How can a small protein grip a surface built mostly of helices, where oily side chains lie among charged ones? Covering hydrocarbon is generally favorable, but stripping water from a charge has a cost unless a partner takes the water's place. That is the problem posed by our target, protein GrpE from Hippea.

Target sequence: MEKPKDRQNEELKDTKNSQPKEQKETEQKDYQEEYNKLKEEYLRLYAEFDNYRKRILKEIEDAKESAKRSVINDFLTILDNLEKAIEMAYQHKDAIIEGIELSIKSFKDMLKKHGVEEISPEKENFDPNLHDALMTQPSDELPKDTVIQTVQKGYIYKDKLIRPAKVIVSAGSANNENQNNNDKEE

Our starting design, a minibinder of 69 residues: MSFREEVKEERAEFFEELREILSVLIRLFGKIIRRWDDGDDKPEGKEVLEELLRQLREALENIEALQAQ

Predicted structure:
Amino acid sequence: MEKPKDRQNEELKDTKNSQPKEQKETEQKDYQEEYNKLKEEYLRLYAEFDNYRKRILKEIEDAKESAKRSVINDFLTILDNLEKAIEMAYQHKDAIIEGIELSIKSFKDMLKKHGVEEISPEKENFDPNLHDALMTQPSDELPKDTVIQTVQKGYIYKDKLIRPAKVIVSAGSANNENQNNNDKEE
Amino acid sequence: MSFREEVKEERAEFFEELREILSVLIRLFGKIIRRWDDGDDKPEGKEVLEELLRQLREALENIEALQAQ
């Protein structure tokens, strides 16, 4: 857009010369600042993406481990039934029964080798994350909320609970006839 | 990389060991059930062992399905 006539030529000339140099230097500094800002944003976005990628990979591994825990849980049920069946069949203890007992032991040893740990928390504090209380029972010997007996063992696979231990928990001394604890919490 | 390959090998080894143990148990329970078939009585242990044999075979099928994944 050309504007004024002769006086604009001198102004335009001075302005053009000064402005191209000033504008070129300012434009280079603006590009460097913008490049640095974009670089910082890229590095920040890359770090966020890398964290997200790691989280997704962990979620996939957790899902695969959850499927393994389900299979292990089925075998723990079978192990319980194996032990019950042997107790019922003990009248005819012979080489076949002994072979089954050795196979059950191998089963338990294999589970332990692969990270299955037993929970049998007698005389320990009740932990609702690991234990399932079937009932409470008065006890003069054990404090309130202490496990008196393990009715069914629980199991953990690599720090994940497969099934809780089924337990009987102390209600404390029977001399305390305050029943508010029993019927009002629920 | 190397970590993932180790996890895959451990998983495959776990299922293979479990399959082997189940196969032995299925064979031994089959032997016990056949020995007890000669009696006229139906002892409670025999009926429990028959149910366990069914459960063991079902578990073996489940393992084979997981190994195909």

Every complex here is a computed model, and every binding outcome a prediction rather than a measurement. Each candidate is compared with its parent, the best design so far.

We begin with L to Y at position 28, in the binder's first helix. The starting design has no reliable placement on the target, so the leucine has no contacts we can trust. Is predicted binding impaired by this change?

Prediction: No, it is preserved. The placement is still uncertain, so contacts tell us nothing about the tyrosine. We keep the parent.

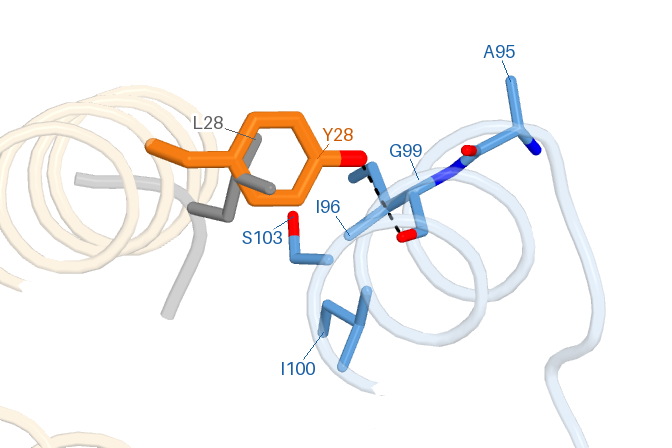
L to Y at binder position 28, with the old side chain gray, the new one orange, and target residues including I96, G99 and I100 blue. Each close-up shows one of several predicted models, with close polar atoms joined by dashes; the text counts only contacts that most of the models share.

In the second helix, the binder's Q55 also has no dependable partner. Could Q to S at position 55 boost the modelled affinity?

Prediction: No, binding likely stays level. The short serine makes no consistent contact with the target, and we leave it behind.

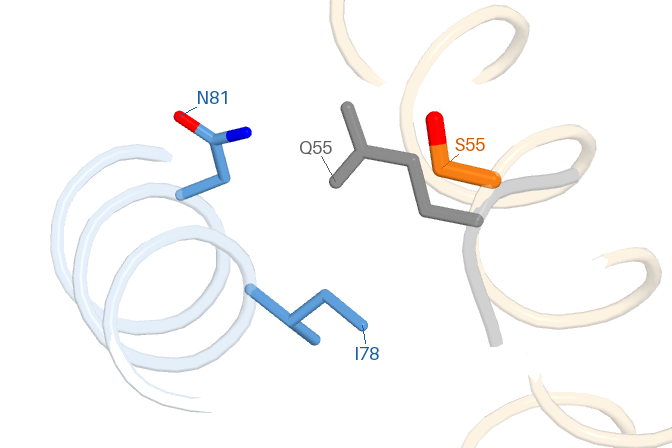
Q to S at binder position 55, beside target I78 and N81.

Now take L to I at position 25, which moves a branch closer to the backbone of the first helix. This leucine's contacts are equally uncertain. Would you expect a stronger partner for the target?

Prediction: No, an equivalent one. The binder still has no settled position, and the starting design remains the parent.

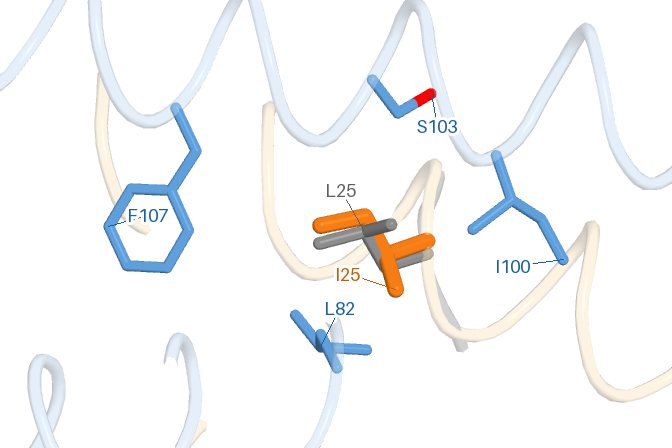
L to I at binder position 25, with target L82, I100, S103 and F107.

Turn to the loop between the binder's helices, where neither K42 nor E44 has a contact we can assign. Is predicted binding impaired by K to R at position 42 together with E to P at position 44?

Prediction: Not at all; it is greatly enhanced. The binder now takes a definite position, with its R42 against target H92 and its P44 against target A85, M88 and A89. Proline may stiffen the loop and suit that nonpolar patch better than glutamate, but we cannot divide the credit between the changes. Both go forward.

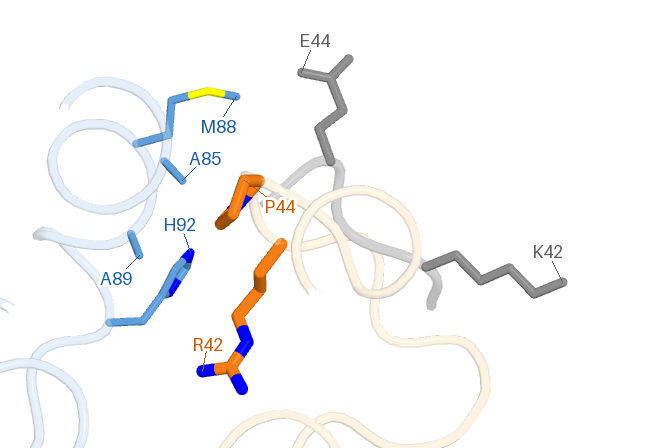
K to R at binder position 42 and E to P at position 44, overlaid near target A85, M88, A89 and H92.

In this parent, F14 on the first helix rests against target K68, I72, M110 and H114. Could F to L at position 14 boost the computed affinity?

Prediction: Yes, it likely boosts binding. Leucine keeps target M110 and H114 and meets V71 in place of K68 and I72. Perhaps a smaller, still oily side chain settles between these target helices more easily than a rigid ring. L14 joins the parent.

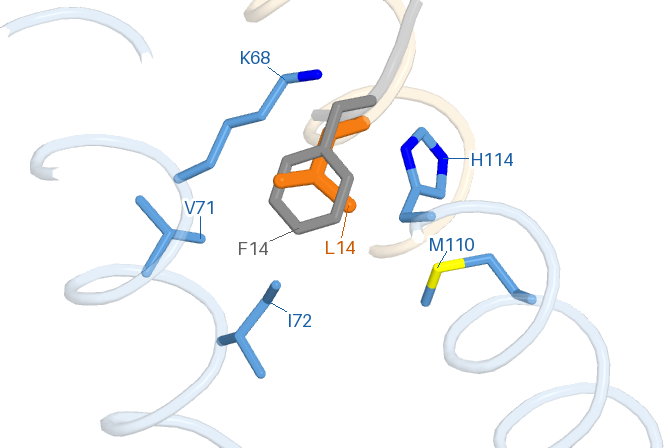
F to L at binder position 14, among target K68, V71, I72, M110 and H114.

One turn along, the binder's L18 touches target F75, F107 and M110. Would you expect L to F at position 18 to give the target a stronger partner?

Prediction: No, a much weaker one. The ring keeps those neighbors and adds target V71, but contacts shift elsewhere. Binder L25 and L52 gain target L82, and binder P44 gains target Y90. Meanwhile binder E13 loses its salt bridge to target K113, and binder R42 and P43 leave target H92 and M88. The extra bulk may shift this parent into a poorer overall fit. We keep leucine.

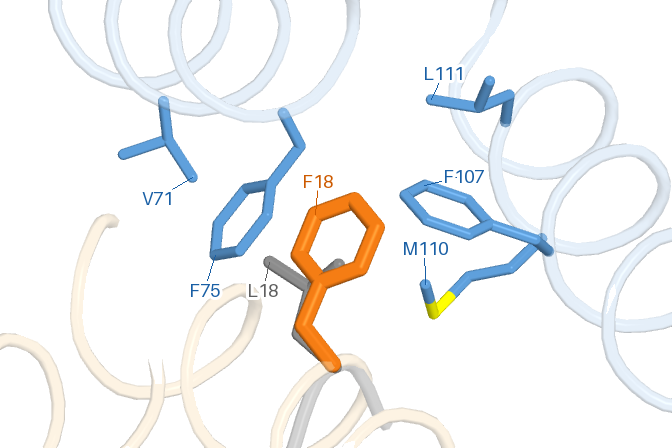
L to F at binder position 18, among target V71, F75, F107, M110 and L111.

The binder's F15 leans on target V71, while its L49, in the second helix, has no regular partner. Is modelled binding impaired by F to Y at position 15 with L to F at position 49?

Prediction: Not at all; it is enhanced. Y15 stays on target V71, and F49 reaches target A85 and A89. Binder R11, L25 and V48 pick up target V71, L82 and M88, respectively. The salt bridge to target K113 and the loop contacts with target H92 and M88 disappear here too, so those losses alone probably did not sink the previous candidate. A broad ring covering small alanines is a plausible source of the gain, though neither change is tested alone. We carry both forward.

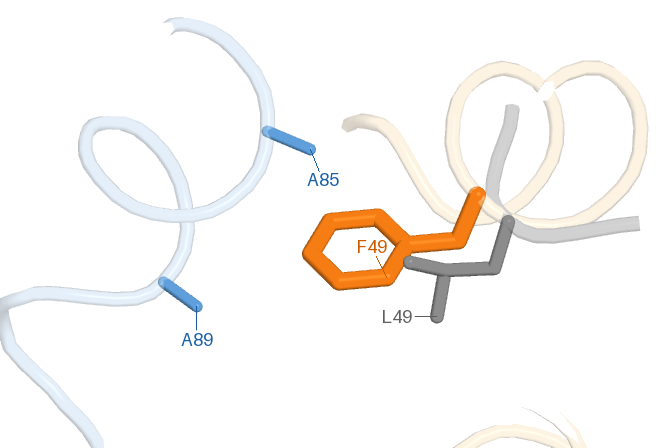
L to F at binder position 49, beside target A85 and A89.

Binder L25 now contacts target L82 and S103, and binder F49 covers target A85 and A89. Could L to I at position 25 with F to E at position 49 raise the predicted affinity?

Prediction: No, it likely reduces binding sharply. The binder no longer has a reliable placement. A charge facing the alanines is a reasonable suspect, but isoleucine is not cleared, since its earlier neutral result came in a design with no placement to lose. Both changes are dropped.

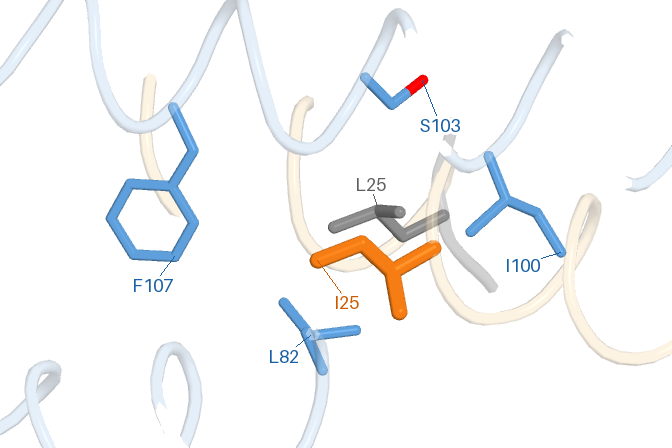
L to I at binder position 25, overlaid near target L82, I100, S103 and F107.

Early in the first helix, binder E10 lies against target K64 and K68 and forms a salt bridge with K68. Should we expect a stronger partner from E to K at position 10?

Prediction: No, a far weaker one. The model cannot place this candidate with any certainty. Reversing the charge probably trades attraction to the target's lysines for repulsion. Glutamate stays.

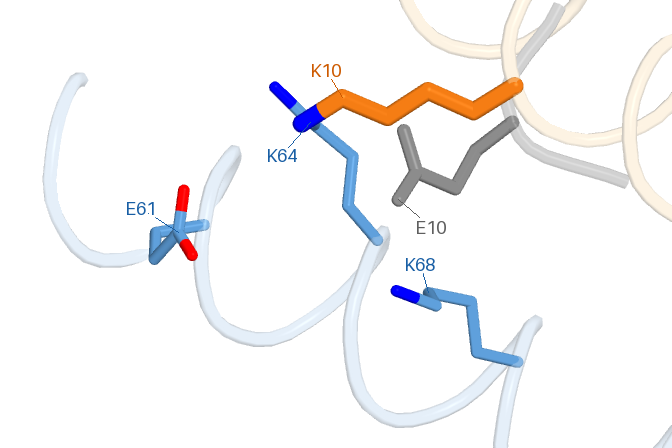
E to K at binder position 10, overlaid near target E61, K64 and K68.

Toward opposite ends of the first helix, binder F3 touches target I60 and A63, and binder I32 touches target I96 and I97. Is computed binding impaired by F to A at position 3 with I to L at position 32?

Prediction: No, it is preserved. A3 still reaches target I60, and L32 keeps both target isoleucines. Binder V7 replaces E10 in lying against target K64, and binder K31 leaves target I96. Similar hydrophobic coverage may explain the tie, and the parent is unchanged.

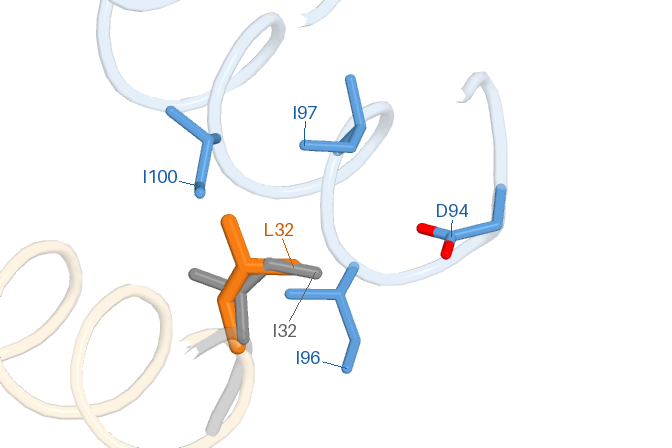
I to L at binder position 32, with target D94, I96, I97 and I100.

Midway along that helix, binder L22 sits against target F75, while binder V24 only grazes target S103. Could L to V at position 22 with V to Y at position 24 boost modelled binding?

Prediction: No, it likely reduces binding a great deal. V22 scarcely reaches target F75, and Y24, for all its size, only brushes target G99 and S103. Binder P44 regains target M88 and A89, while binder K31 loses target I96. Thinner cover over F75 may be the cost, though the tyrosine could also contribute. Neither change is kept.

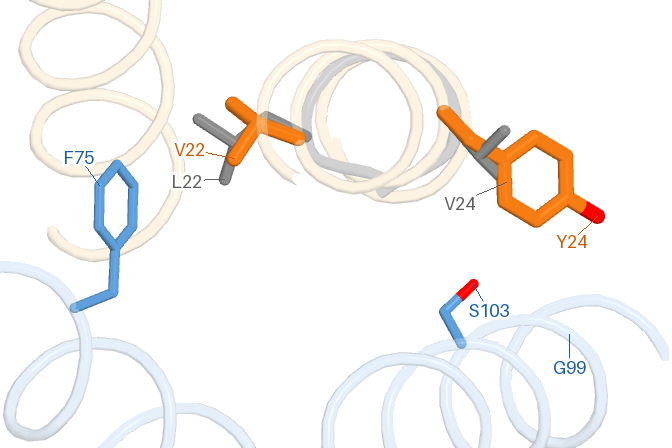
L to V at binder position 22 and V to Y at position 24, with target F75, G99 and S103.

Recall that binder E10 touches target K64 and pairs with target K68. Binder Q55, in this parent, forms a hydrogen bond with target N81. Would you predict a stronger partner from E to Q at position 10 with Q to H at position 55?

Prediction: No, a much weaker one. Its position on the target becomes uncertain. Both replacements tried at position 10 remove the negative charge, which suggests that the salt bridge matters, although histidine may share the blame here. The parent stands.

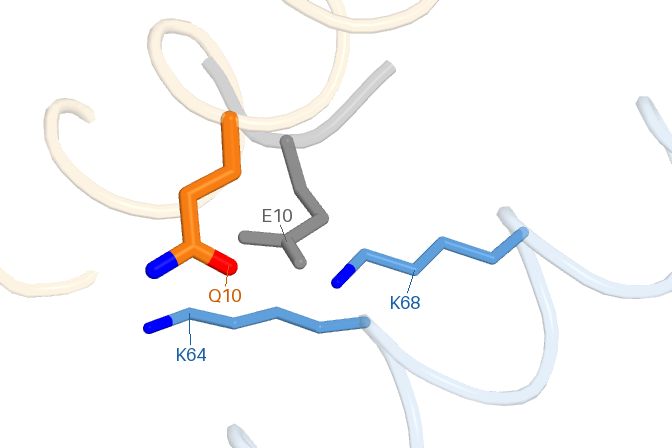
E to Q at binder position 10, beside target K64 and K68.

Binder L18 still rests on target F75, F107 and M110. Is predicted binding impaired by L to F at position 18 in the present parent?

Prediction: Not at all; this time it is enhanced. The ring keeps those partners and adds target V71, I72 and L111, while binder Y15 gains target F75. The two parents differ only by Y15 and F49, which may seat the binder so that the larger ring fits. A change's effect can reverse with its background. F18 goes forward.

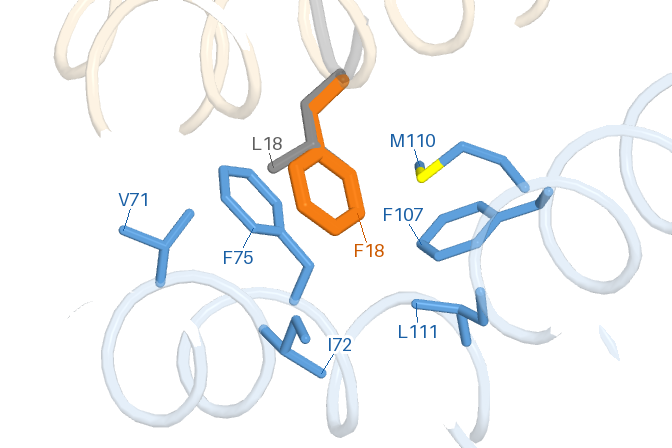
L to F at binder position 18, among target V71, I72, F75, F107, M110 and L111.

Near the binder's N terminus, F3 now touches target I60. Could F to A at position 3, on its own, boost the expected affinity?

Prediction: No, binding likely stays level. Alanine keeps that contact, and binder E6 comes to rest on target K64. The ring seems dispensable, but with no gain we retain the parent.

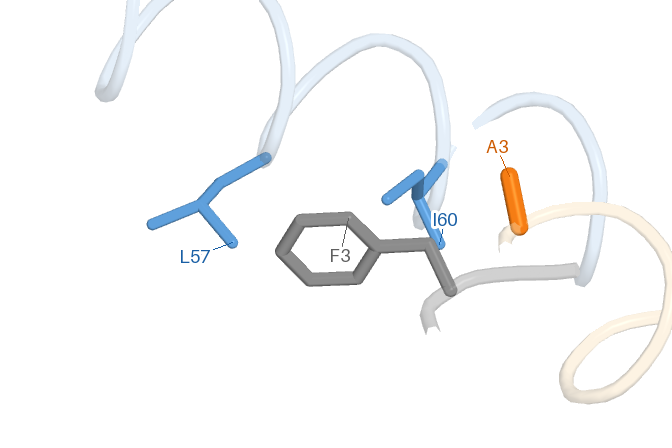
F to A at binder position 3, near target L57 and I60.

Binder L28 lies across target I96, G99 and I100. Would you expect L to G at position 28 to give the target a stronger partner?

Prediction: No, a far weaker one. Glycine hardly reaches target I96 and I100. Binder I32 picks up I100, but binder L22 loses target F75. Removing the side chain probably leaves a gap opposite the target's own glycine, and may loosen the binder's helix too. Leucine stays.

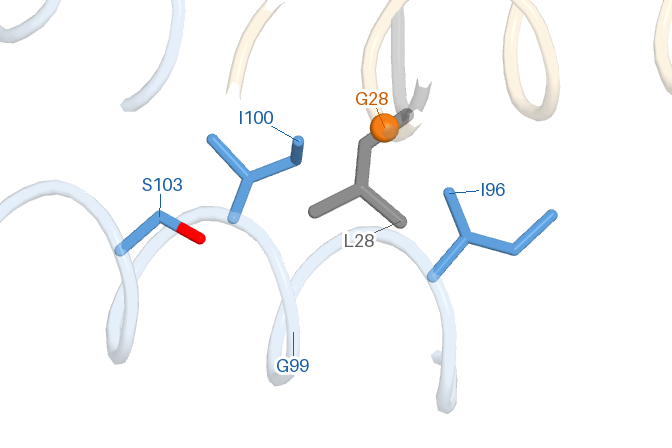
L to G at binder position 28, with target I96, G99, I100 and S103.

On the first helix, binder E17 touches target M110 and forms a hydrogen bond with target H114. Binder R35 makes a salt bridge with target D94 and leans on target I96. Is modelled binding impaired by E to D at position 17 with R to Q at position 35?

Prediction: Yes, it is impaired. D17 keeps the old contacts and adds a salt bridge to target K113, whereas Q35 loses target D94 and only skims I96. Binder E13 gains target K113 and H114, and binder R42 gains target H92, but binder R11, Y15 and L25 lose target V71, F75 and L82, respectively. The new contacts apparently fail to repay the lost ones, though we cannot single out either change. We keep neither.

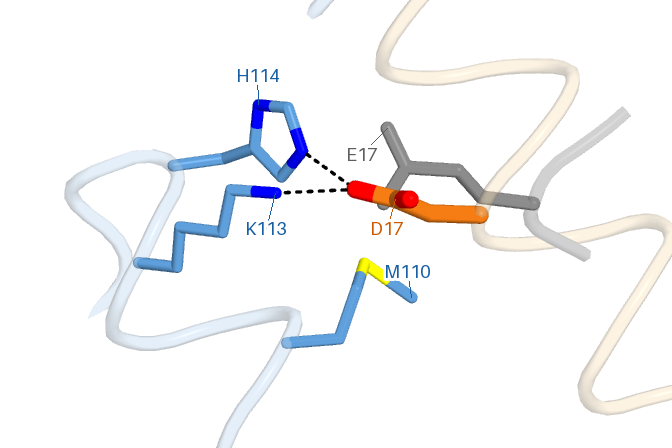
E to D at binder position 17, beside target M110, K113 and H114.

The best design overall therefore carries L14, Y15, F18, R42, P44 and F49. It is predicted to bind far better than the start, and its interface is modelled with confidence.

Final sequence: MSFREEVKEERAELYEEFREILSVLIRLFGKIIRRWDDGDDRPPGKEVFEELLRQLREALENIEALQAQ

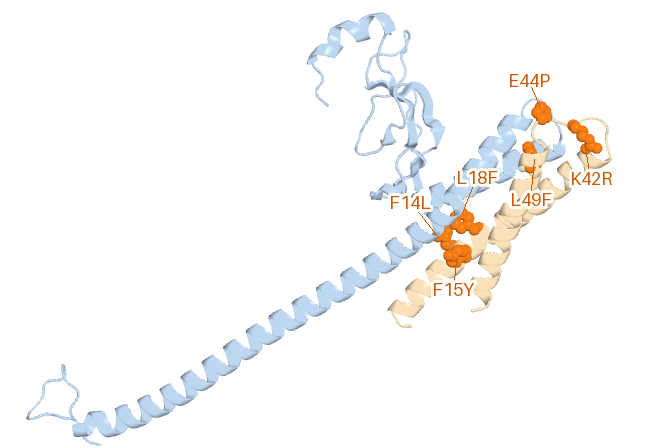
The whole final complex, with the target pale blue, the binder pale orange, and side chains that differ from the start as orange spheres.

So what does this target want from a binder? The predictions favor a long hydrophobic face on the first helix. Leucine at position 14 and phenylalanine at 18, flanked by binder Y15, I21 and L22, cover the target patch around V71, I72, F75, F107 and M110, although the ring at 18 is favored only in the parent carrying Y15 and F49. Farther along, binder L25, L28, F29 and I32 cover target L82, I96, I97 and I100. The models also favor arginine at 42 with proline at 44, whose direct contacts do not persist in the final complex, and designs that lay an aromatic residue at 49 over target A85 and A89.

At the edges, the predictions favor complementary charges: glutamate at position 10 for target K68 and, less certainly, arginine at 35 for target D94. They tolerate a small residue at position 3, but argue against a positive charge at 10 or glycine at 28. On the weaker evidence of paired changes, they also caution against a neutral residue at 10, a shorter side chain at 22, a bulky one at 24, or a negative charge at 49.